The target is the bacterial Stage V sporulation protein G: MKISEVRVKLVSNKDIRLKAFCSITIDNEFVVREIKVIEGTSGFFVAMPSRKMTDHCGKCGGKNHLRAKFCNNCGAKLKENRARKDIKGKMKLHADIAHPINGECRQRIQEKVTAAFNEEMDKSNQSGNKPVEIEKPNDDVPEVIT

The starting design is a 66-residue minibinder: GRELTEDDFEKLLEYADNPYQVREIFEGLDAKRKGRVPVSEFIEVFEIVLGDYYEARAYLYALENQ

Predicted starting complex, target first:
Amino acid sequence: MKISEVRVKLVSNKDIRLKAFCSITIDNEFVVREIKVIEGTSGFFVAMPSRKMTDHCGKCGGKNHLRAKFCNNCGAKLKENRARKDIKGKMKLHADIAHPINGECRQRIQEKVTAAFNEEMDKSNQSGNKPVEIEKPNDDVPEVIT
Amino acid sequence: GRELTEDDFEKLLEYADNPYQVREIFEGLDAKRKGRVPVSEFIEVFEIVLGDYYEARAYLYALENQ
């Protein structure tokens, strides 16, 4: 496979380890979104997307994380141990969405995403412009962790 | 501070409901392949990736009680 495009959206809060959200396009045919660039002490690395599993409140239909004890929408008490169990008997609280299945693919994704991230950082610094700060969208942007 | 060793990492993989995610974070933080990662750094990153502070802390608790 070839990574034909990487799109990078820089995180504006420079005080946190989450530095970017990315997408990769594979062979101009397939896209993986919600890839993260994380700053570690030894450099940047890539985290693949996953999703917290949820269910619906029996009273109001609101979505809740499987560990929630009370519905975040209506306050109804939620049943304990609502998670399904995997084949090892452990509760399934997160779903894996996409990940490379071998080290060669993993390395290819990391190299391409990290290179695109560095280019985007360089553009931001060279122009003397800071990352674009749009009025803080309160409703529809992925959470920026403090 | 305390460091997670490769033995600690293997125990966390046994606990994890998404072992790939645990592996990618440990290996990403251990880029120099020392076999050790500071606990505070692992938890901070894991919290970011999970988006849940308490779930990340639960991994430490599981390690300490195995």
């Amino acid at each position: 496979m070839k990574i034909s495009e990487v799109r990078v959206k820089l995180v504006s809060n420079k005080d946190i380890r989450l530095k970017a959200f990315c997408s990769i396009t594979i062979d101009n045919e397939f896209v993986v979104r919600e890839i993260k660039v994380i700053e570690g002490t030894s450099g940047f690395f890539v985290a693949m997307p996953s999703r917290k599993m949820t269910d619906h409140c029996g009273k109001c239909g609101g979505k809740n994380h499987l560990r929630a004890k009370f519905c975040n929408n209506c306050g109804a008490k939620l049943k304990e141990n609502r998670a399904r169990k995997d084949i090892k008997g452990k509760m399934k609280l997160h779903a894996d969405i996409a990940h490379p299945i071998n080290g060669e693919c993993r390395q290819r994704i990391q190299e391409k995403v990290t290179a695109a991230f560095n280019e985007e950082m360089d553009k931001s610094n060279q122009s003397g412009n800071k990352p674009v700060e749009i009025e803080k969208p309160n409703d529809d942007v992925p959470e920026v962790i403090t | 501070g305390r460091e997670l060793t490769e033995d600690d990492f293997e125990k966390l993989l046994e606990y994890a409901d998404n072992p790939y995610q645990v592996r990618e974070i440990f290996e990403g933080l251990d880029a120099k392949r020392k076999g050790r990662v500071p606990v505070s750094e692992f938890i901070e990153v894991f919290e970011i990736v999970l988006g849940d502070y308490y779930e990340a802390r639960a991994y430490l608790y599981a390690l300490e009680n195995q």

The site is built mostly from strands and loops. It mixes hydrophobic target residues, including L18, I38, F45, A47 and L93, with positively charged ones, including R17, K36, K52, R67, K90 and R106. All structures and effects described here are predictions, and none comes from a binding measurement. Each candidate is made from the best design so far and compared with it.

## Candidate 1

What's the likely effect of Q21->L? Likely a loss in binding. Q21, in the binder's second helix, hydrogen-bonds to target S50. Leucine's side chain cannot make that bond, which may be why the candidate has no reliable predicted placement on the target. The starting design stays.

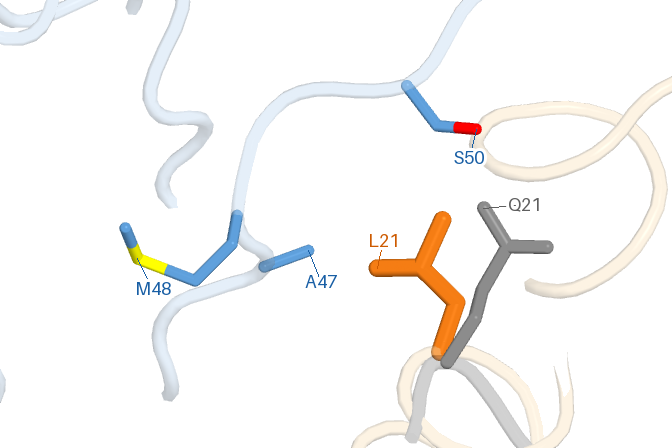
Q21->L near target A47, M48 and S50, with the old side chain in gray, the new one in orange and target residues in blue. These views use one predicted model apiece and draw its polar contacts as dashes; the description keeps to bonds found in a majority of the models.

## Candidate 2

Will the target be bound less tightly after E14->Y/D52->W? Yes, less tightly, according to the prediction. Binder E14, in the first helix, makes a backbone hydrogen bond to target K90, while loop residue D52 only grazes target K52 and H65. Trading two acids for bulky aromatics may suit these lysines poorly, but the new complex is too uncertain to tell.

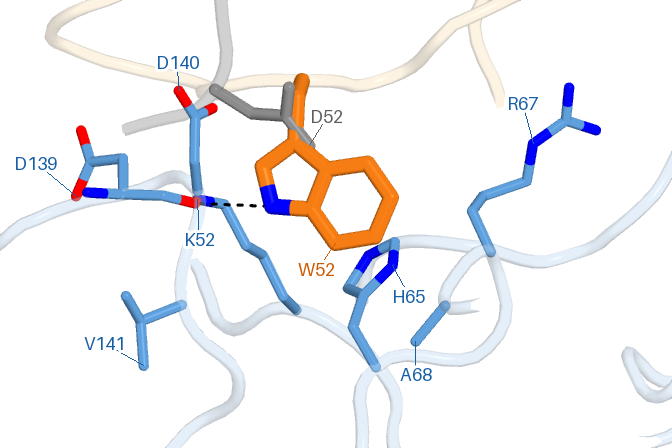
D52->W near target K52, H65 and R67.

## Candidate 3

Does D17->T/E41->D/E44->L damage binding to the target? It does; predicted binding suffers. Binder loop residue D17 hydrogen-bonds to the backbone of target L93. In the third helix, E41 and E44 both form salt bridges with target R17. Shortening one acid and removing the other could loosen that pairing, though no dependable structure confirms it.

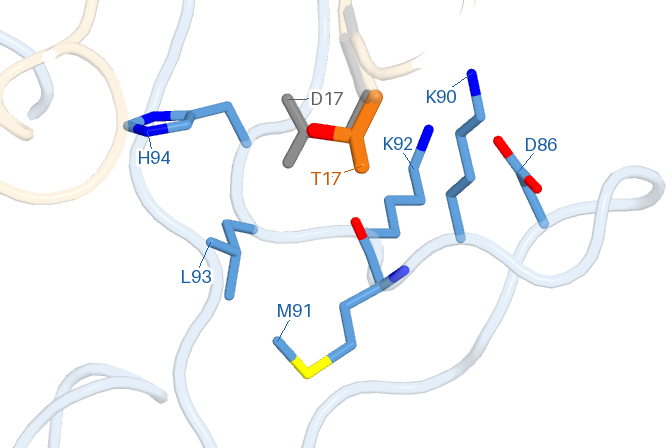
D17->T near target K92, L93 and H94.

## Candidate 4

What should we expect from D17->I/I48->V/G51->D? Probably weaker binding, with no clear docking position. Isoleucine lacks the polar side chain that D17 offers target L93. Valine has less reach than third-helix I48, which rests against target R17 and L18, and aspartate may constrain the loop where G51's backbone bonds to target K52. Any of these could contribute.

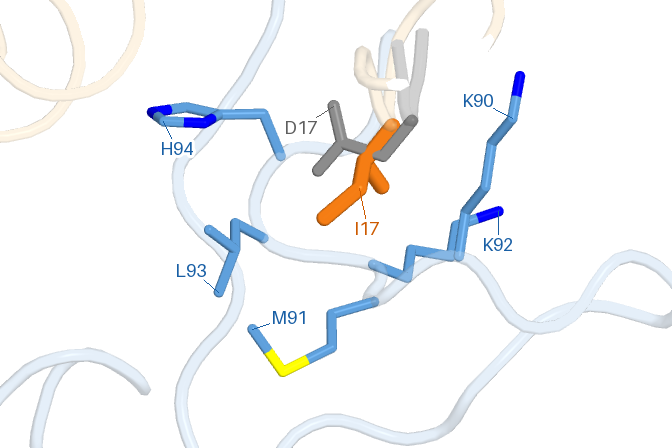
D17->I beside target residues K90 to H94.

## Candidate 5

Will the target be held less tightly after Q21->L/F46->H/I48->D? No, it is predicted to be held more tightly, and the binder shifts position. L21 gives up the bond to target S50 and leans on target K36. D48 lies against target I16 and R17 and hydrogen-bonds to the R17 backbone, adding a polar contact where isoleucine offered only packing. Third-helix position 46 has no lasting contact before or after.

Elsewhere, binder D17 gains a salt bridge with target R67 and binder N18 bonds to target S50, while binder Y20 leaves target M48 and H99. Since Q21->L alone was unfavorable, the gain presumably depends on its companions or on the combination. All three substitutions are carried forward.

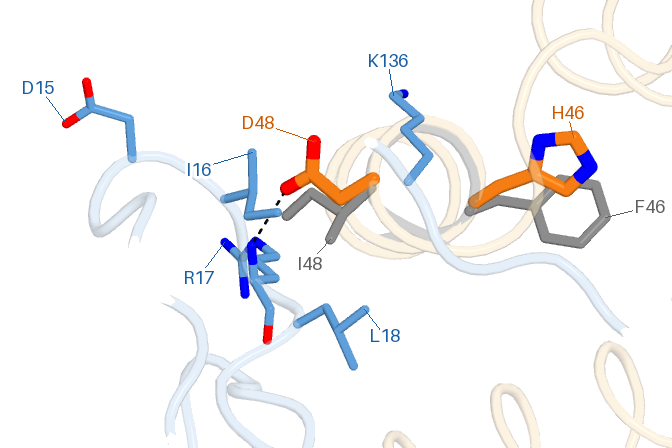
I48->D and F46->H with target I16, R17 and L18, the old binder laid onto the new pose.

## Candidate 6

Does S40->A harm binding? It doesn't; predicted binding is stable. Neither serine nor alanine at this third-helix position keeps contact with the target, so the hydroxyl appears to matter little. The substitution is not kept.

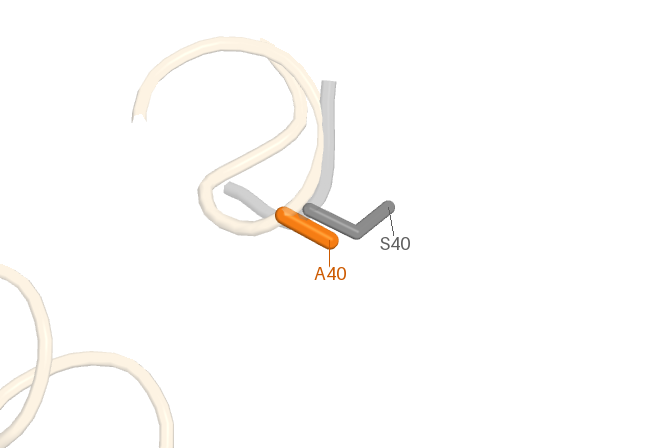
S40->A, with no target residue close enough to be drawn.

## Candidate 7

What's the likely effect of E24->A/V49->L? Likely a large loss in binding, with no trustworthy bound arrangement. E24, in the binder's second helix, nestles against target A47 and M48, hydrogen-bonds to the M48 backbone and forms a salt bridge with target R106. Alanine's methyl can supply neither polar interaction. Third-helix V49 also grows where it meets target I38, so the blame cannot be assigned to one substitution.

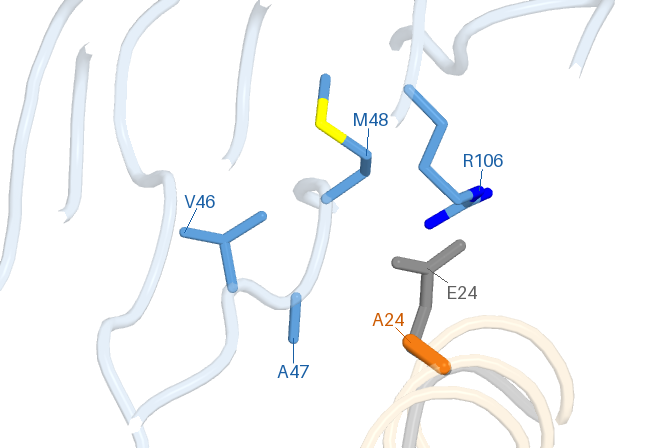
E24->A near target A47, M48 and R106, the variant laid onto the earlier design's pose.

## Candidate 8

Will the target be bound less tightly after F9->L/L29->M/A31->P? No, about equally tightly in the prediction. Binder position 9, in the first helix, stays out of steady contact. M29 keeps the second helix's hydrophobic contact with target F45, and loop residue P31 just brushes target S42. Binder E41 loses its hydrogen bonds to target T41 at no evident net cost. The best design so far is unchanged.

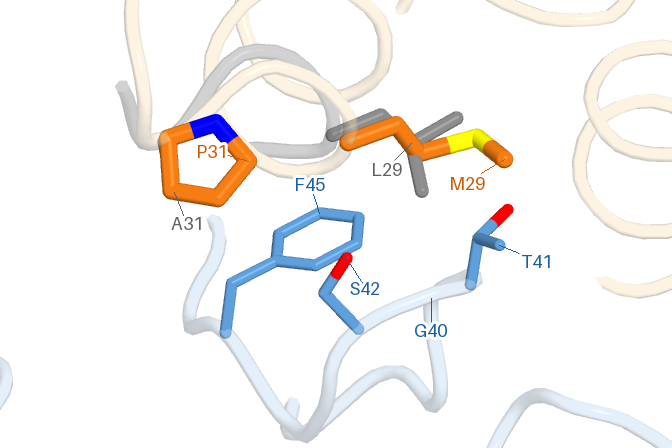
L29->M and A31->P near target S42 and F45.

## Candidate 9

Does N18->Q/V45->H damage binding? It does; predicted binding suffers badly, and the binder's placement becomes uncertain. Loop residue N18 hydrogen-bonds to target S50 and D139 and touches target H94, a geometry that longer glutamine may not match. Third-helix V45 fits against target R17 and I38, where a larger, more polar ring could be hard to accommodate.

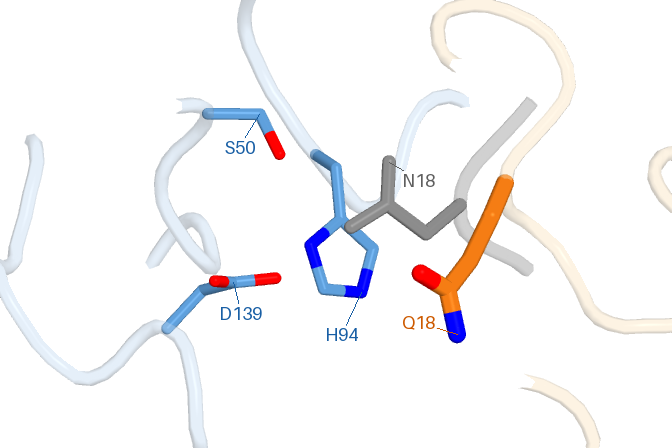
N18->Q near target S50, H94 and D139, the variant laid onto the earlier design's pose.

## Candidate 10

What is D17->G/N18->D/D48->N likely to do? It is likely to weaken binding greatly. Glycine removes the binder's salt bridge with target R67, aspartate at 18 loses a hydrogen-bond donor beside target S50, and asparagine at 48 removes a negative charge near target R17. Each is a plausible cost, but no reliable complex emerges to separate them.

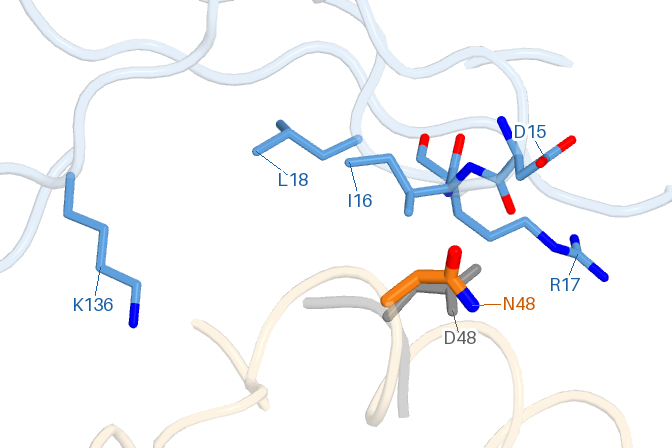
D48->N near target I16, R17 and L18.

## Candidate 11

Will the grip on the target loosen after N18->A/E41->L? Yes, it is predicted to loosen. A18 touches target A95 but loses asparagine's hydrogen bonds. L41 rests on target R17, without glutamate's salt bridge to it or bonds to target T41. The binder shifts, and its D17 exchanges the salt bridge with target R67 for bonds to the target backbone. The new contacts apparently fail to repay those lost.

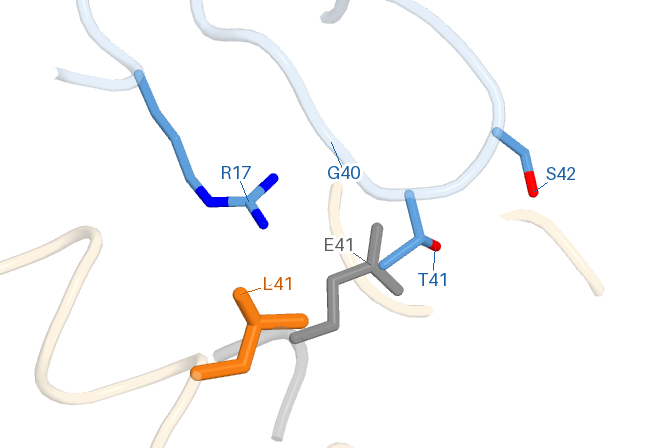
E41->L near target R17 and T41.

## Candidate 12

Does L50->N/Y53->D damage binding to the target? It doesn't; predicted binding improves. Neither new residue in this binder loop contacts the target steadily, and of the old pair only Y53 grazed it, at H94. However, neighboring binder D52 gains a salt bridge with target K52. A more polar, more acidic loop may sit better beside that lysine. Both substitutions are carried forward.

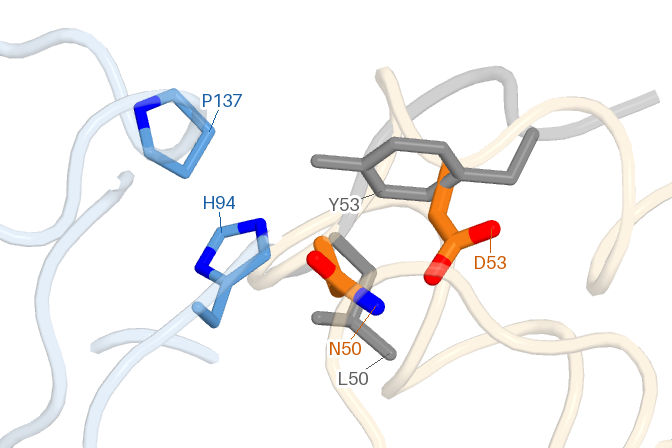
Y53->D and L50->N with target H94 and P137.

## Candidate 13

What's the likely effect of L13->T/E14->S/V49->L? Likely a large loss in binding. In the first helix, position 13 loses its backbone bond to target K90, while S14 and Y15 each gain one. Binder V49 sat against target K36 and I38, whereas leucine meets L18 and I38. Binder Y20 also loses its contacts with target S50, K92 and H94, suggesting that the disturbance spreads across the interface.

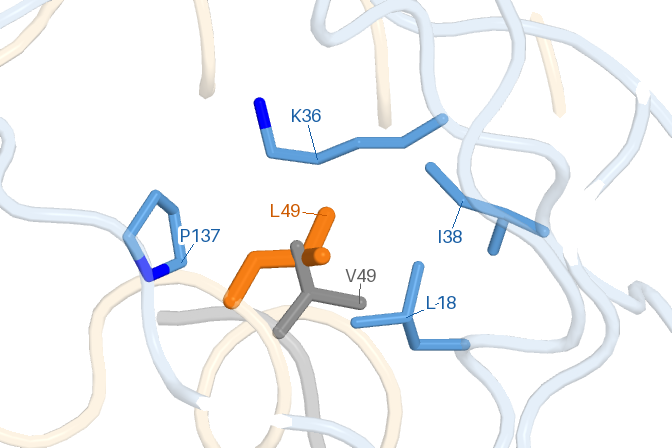
V49->L near target L18, K36 and I38.

## Candidate 14

Will the target be bound less tightly after Y20->I/E41->R/D52->A? Yes, far less tightly by prediction, with no convincing fit. Second-helix Y20 lies against target S50, H94, A95 and D96 and hydrogen-bonds to target K92; isoleucine has neither its ring nor its hydroxyl. Arginine at 41 would face the like charge of target R17, and alanine at 52 cannot pair with target K52. All three could hurt.

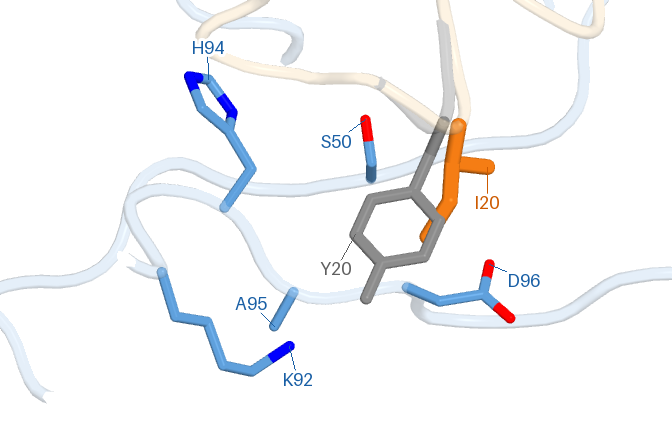
Y20->I near target S50, K92 and H94, the variant laid onto the earlier design's pose.

## Candidate 15

Does L21->N/E41->S impair binding? It does; modelled binding drops sharply. Binder L21 by now only skims the target, as does asparagine. Serine at 41, short and uncharged, loses the salt bridge with target R17 and the bonds to target T41. That is the more visible change, although binder Y20 also loses contacts with target S50 and K92, and either substitution may contribute.

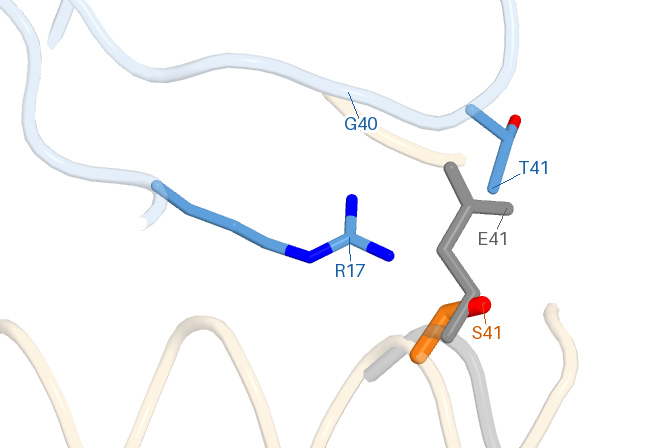
E41->S near target R17, G40 and T41.

## Candidate 16

What should we expect from E14->L? Likely a gain in binding. Both glutamate and leucine at this first-helix position make only glancing contact with target K90, so the contacts do not explain the improvement. The substitution is carried forward.

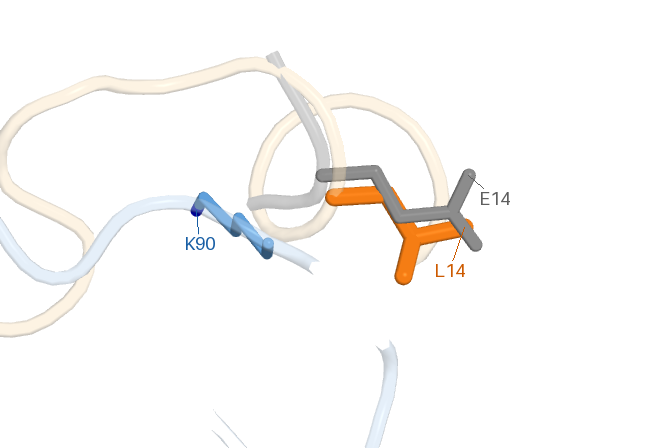
E14->L beside target K90.

## Candidate 17

Will the target be held less tightly after Y15->F/Y20->A/V49->A? Yes, much less tightly in the prediction, and no clear binding position remains. Binder Y15 hardly reaches target K90, so its hydroxyl seems the smaller concern. The two alanines remove the ring lying along target H94 to D96 and the branched side chain against target K36 and I38, probably leaving both patches underfilled.

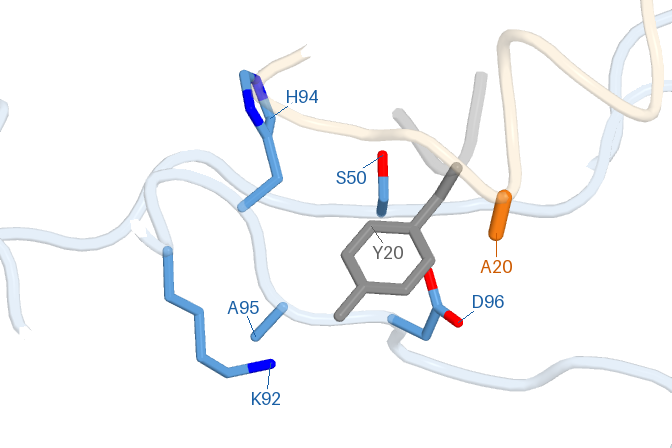
Y20->A near target K92, H94, A95 and D96.

## Candidate 18

Does E44->W/V49->I damage binding? It does; computed binding suffers greatly. Tryptophan still lies against target R17 but cannot form a salt bridge, and binder E41 loses its own bridge to that arginine too. Isoleucine at 49, like leucine earlier, contacts target L18 and I38 in place of K36 and I38. Lost charge pairing and altered packing may both matter.

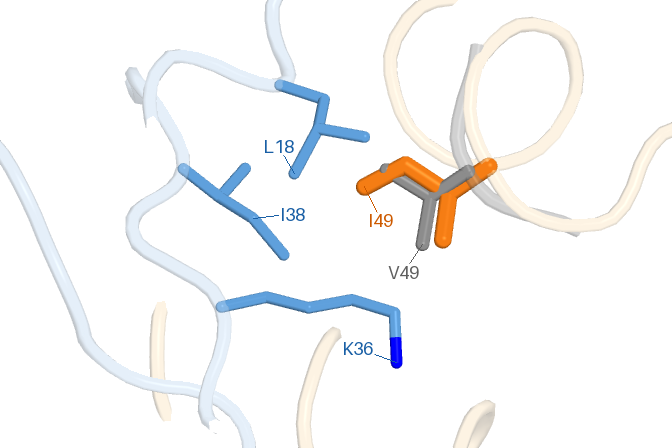
V49->I near target L18, K36 and I38.

## Candidate 19

What's the likely effect of P19->Q? Likely a loss in binding. Either residue, at the start of the binder's second helix, only brushes target K90, but with glutamine the adjacent Y20 loses its hydrogen bond to target K92. Proline's rigidity may help position the tyrosine.

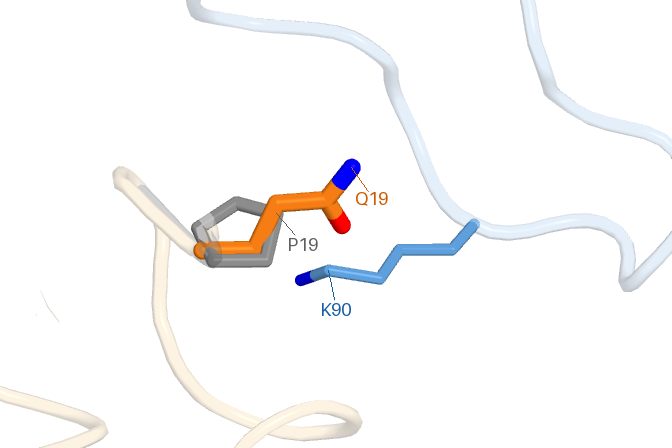
P19->Q beside target K90.

## What the predictions favor

The best design overall is candidate 16, which carries E14->L/Q21->L/F46->H/I48->D/L50->N/Y53->D and is predicted to bind far better than the start.

Its sequence is: GRELTEDDFEKLLLYADNPYLVREIFEGLDAKRKGRVPVSEFIEVHEDVNGDDYEARAYLYALENQ

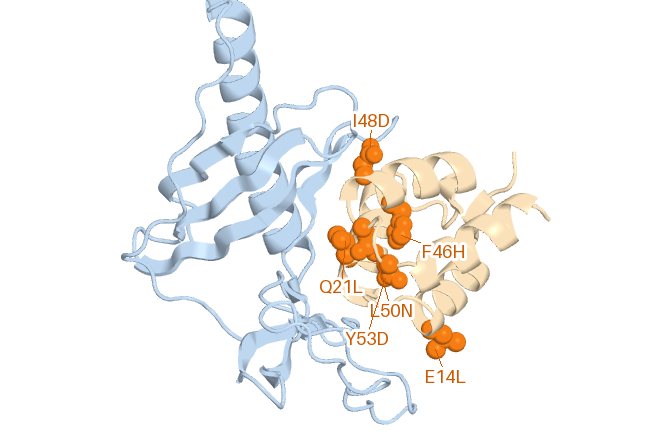
The whole final complex, with the target in pale blue, the binder in pale orange and side chains that differ from the start as orange spheres.

The predictions favor a binder that meets this target's positive charges with well-placed acids. Binder D17 pairs with target R67, E24 with target R106, E41 and E44 with target R17, and D52 with target K52. Short polar side chains add hydrogen bonds, from binder N18 to target S50 and from binder D48 to the target R17 backbone.

For packing, they favor binder Y20 against target H94 to D96, with proline just before it, and compact valines at 45 and 49 over target I38. Binder position 29 appears to accept leucine or methionine against target F45. At the margins, they favor leucine at 14 and the polar pair N50 and D53.

They argue against removing or reversing the paired acids, stripping the ring from Y20, replacing N18, or making V49 larger or smaller. Those substitutions all came in combination with others, so the overall pattern is firmer than the cost of any one: keep the charges paired and preserve the side-chain shapes that fit between them.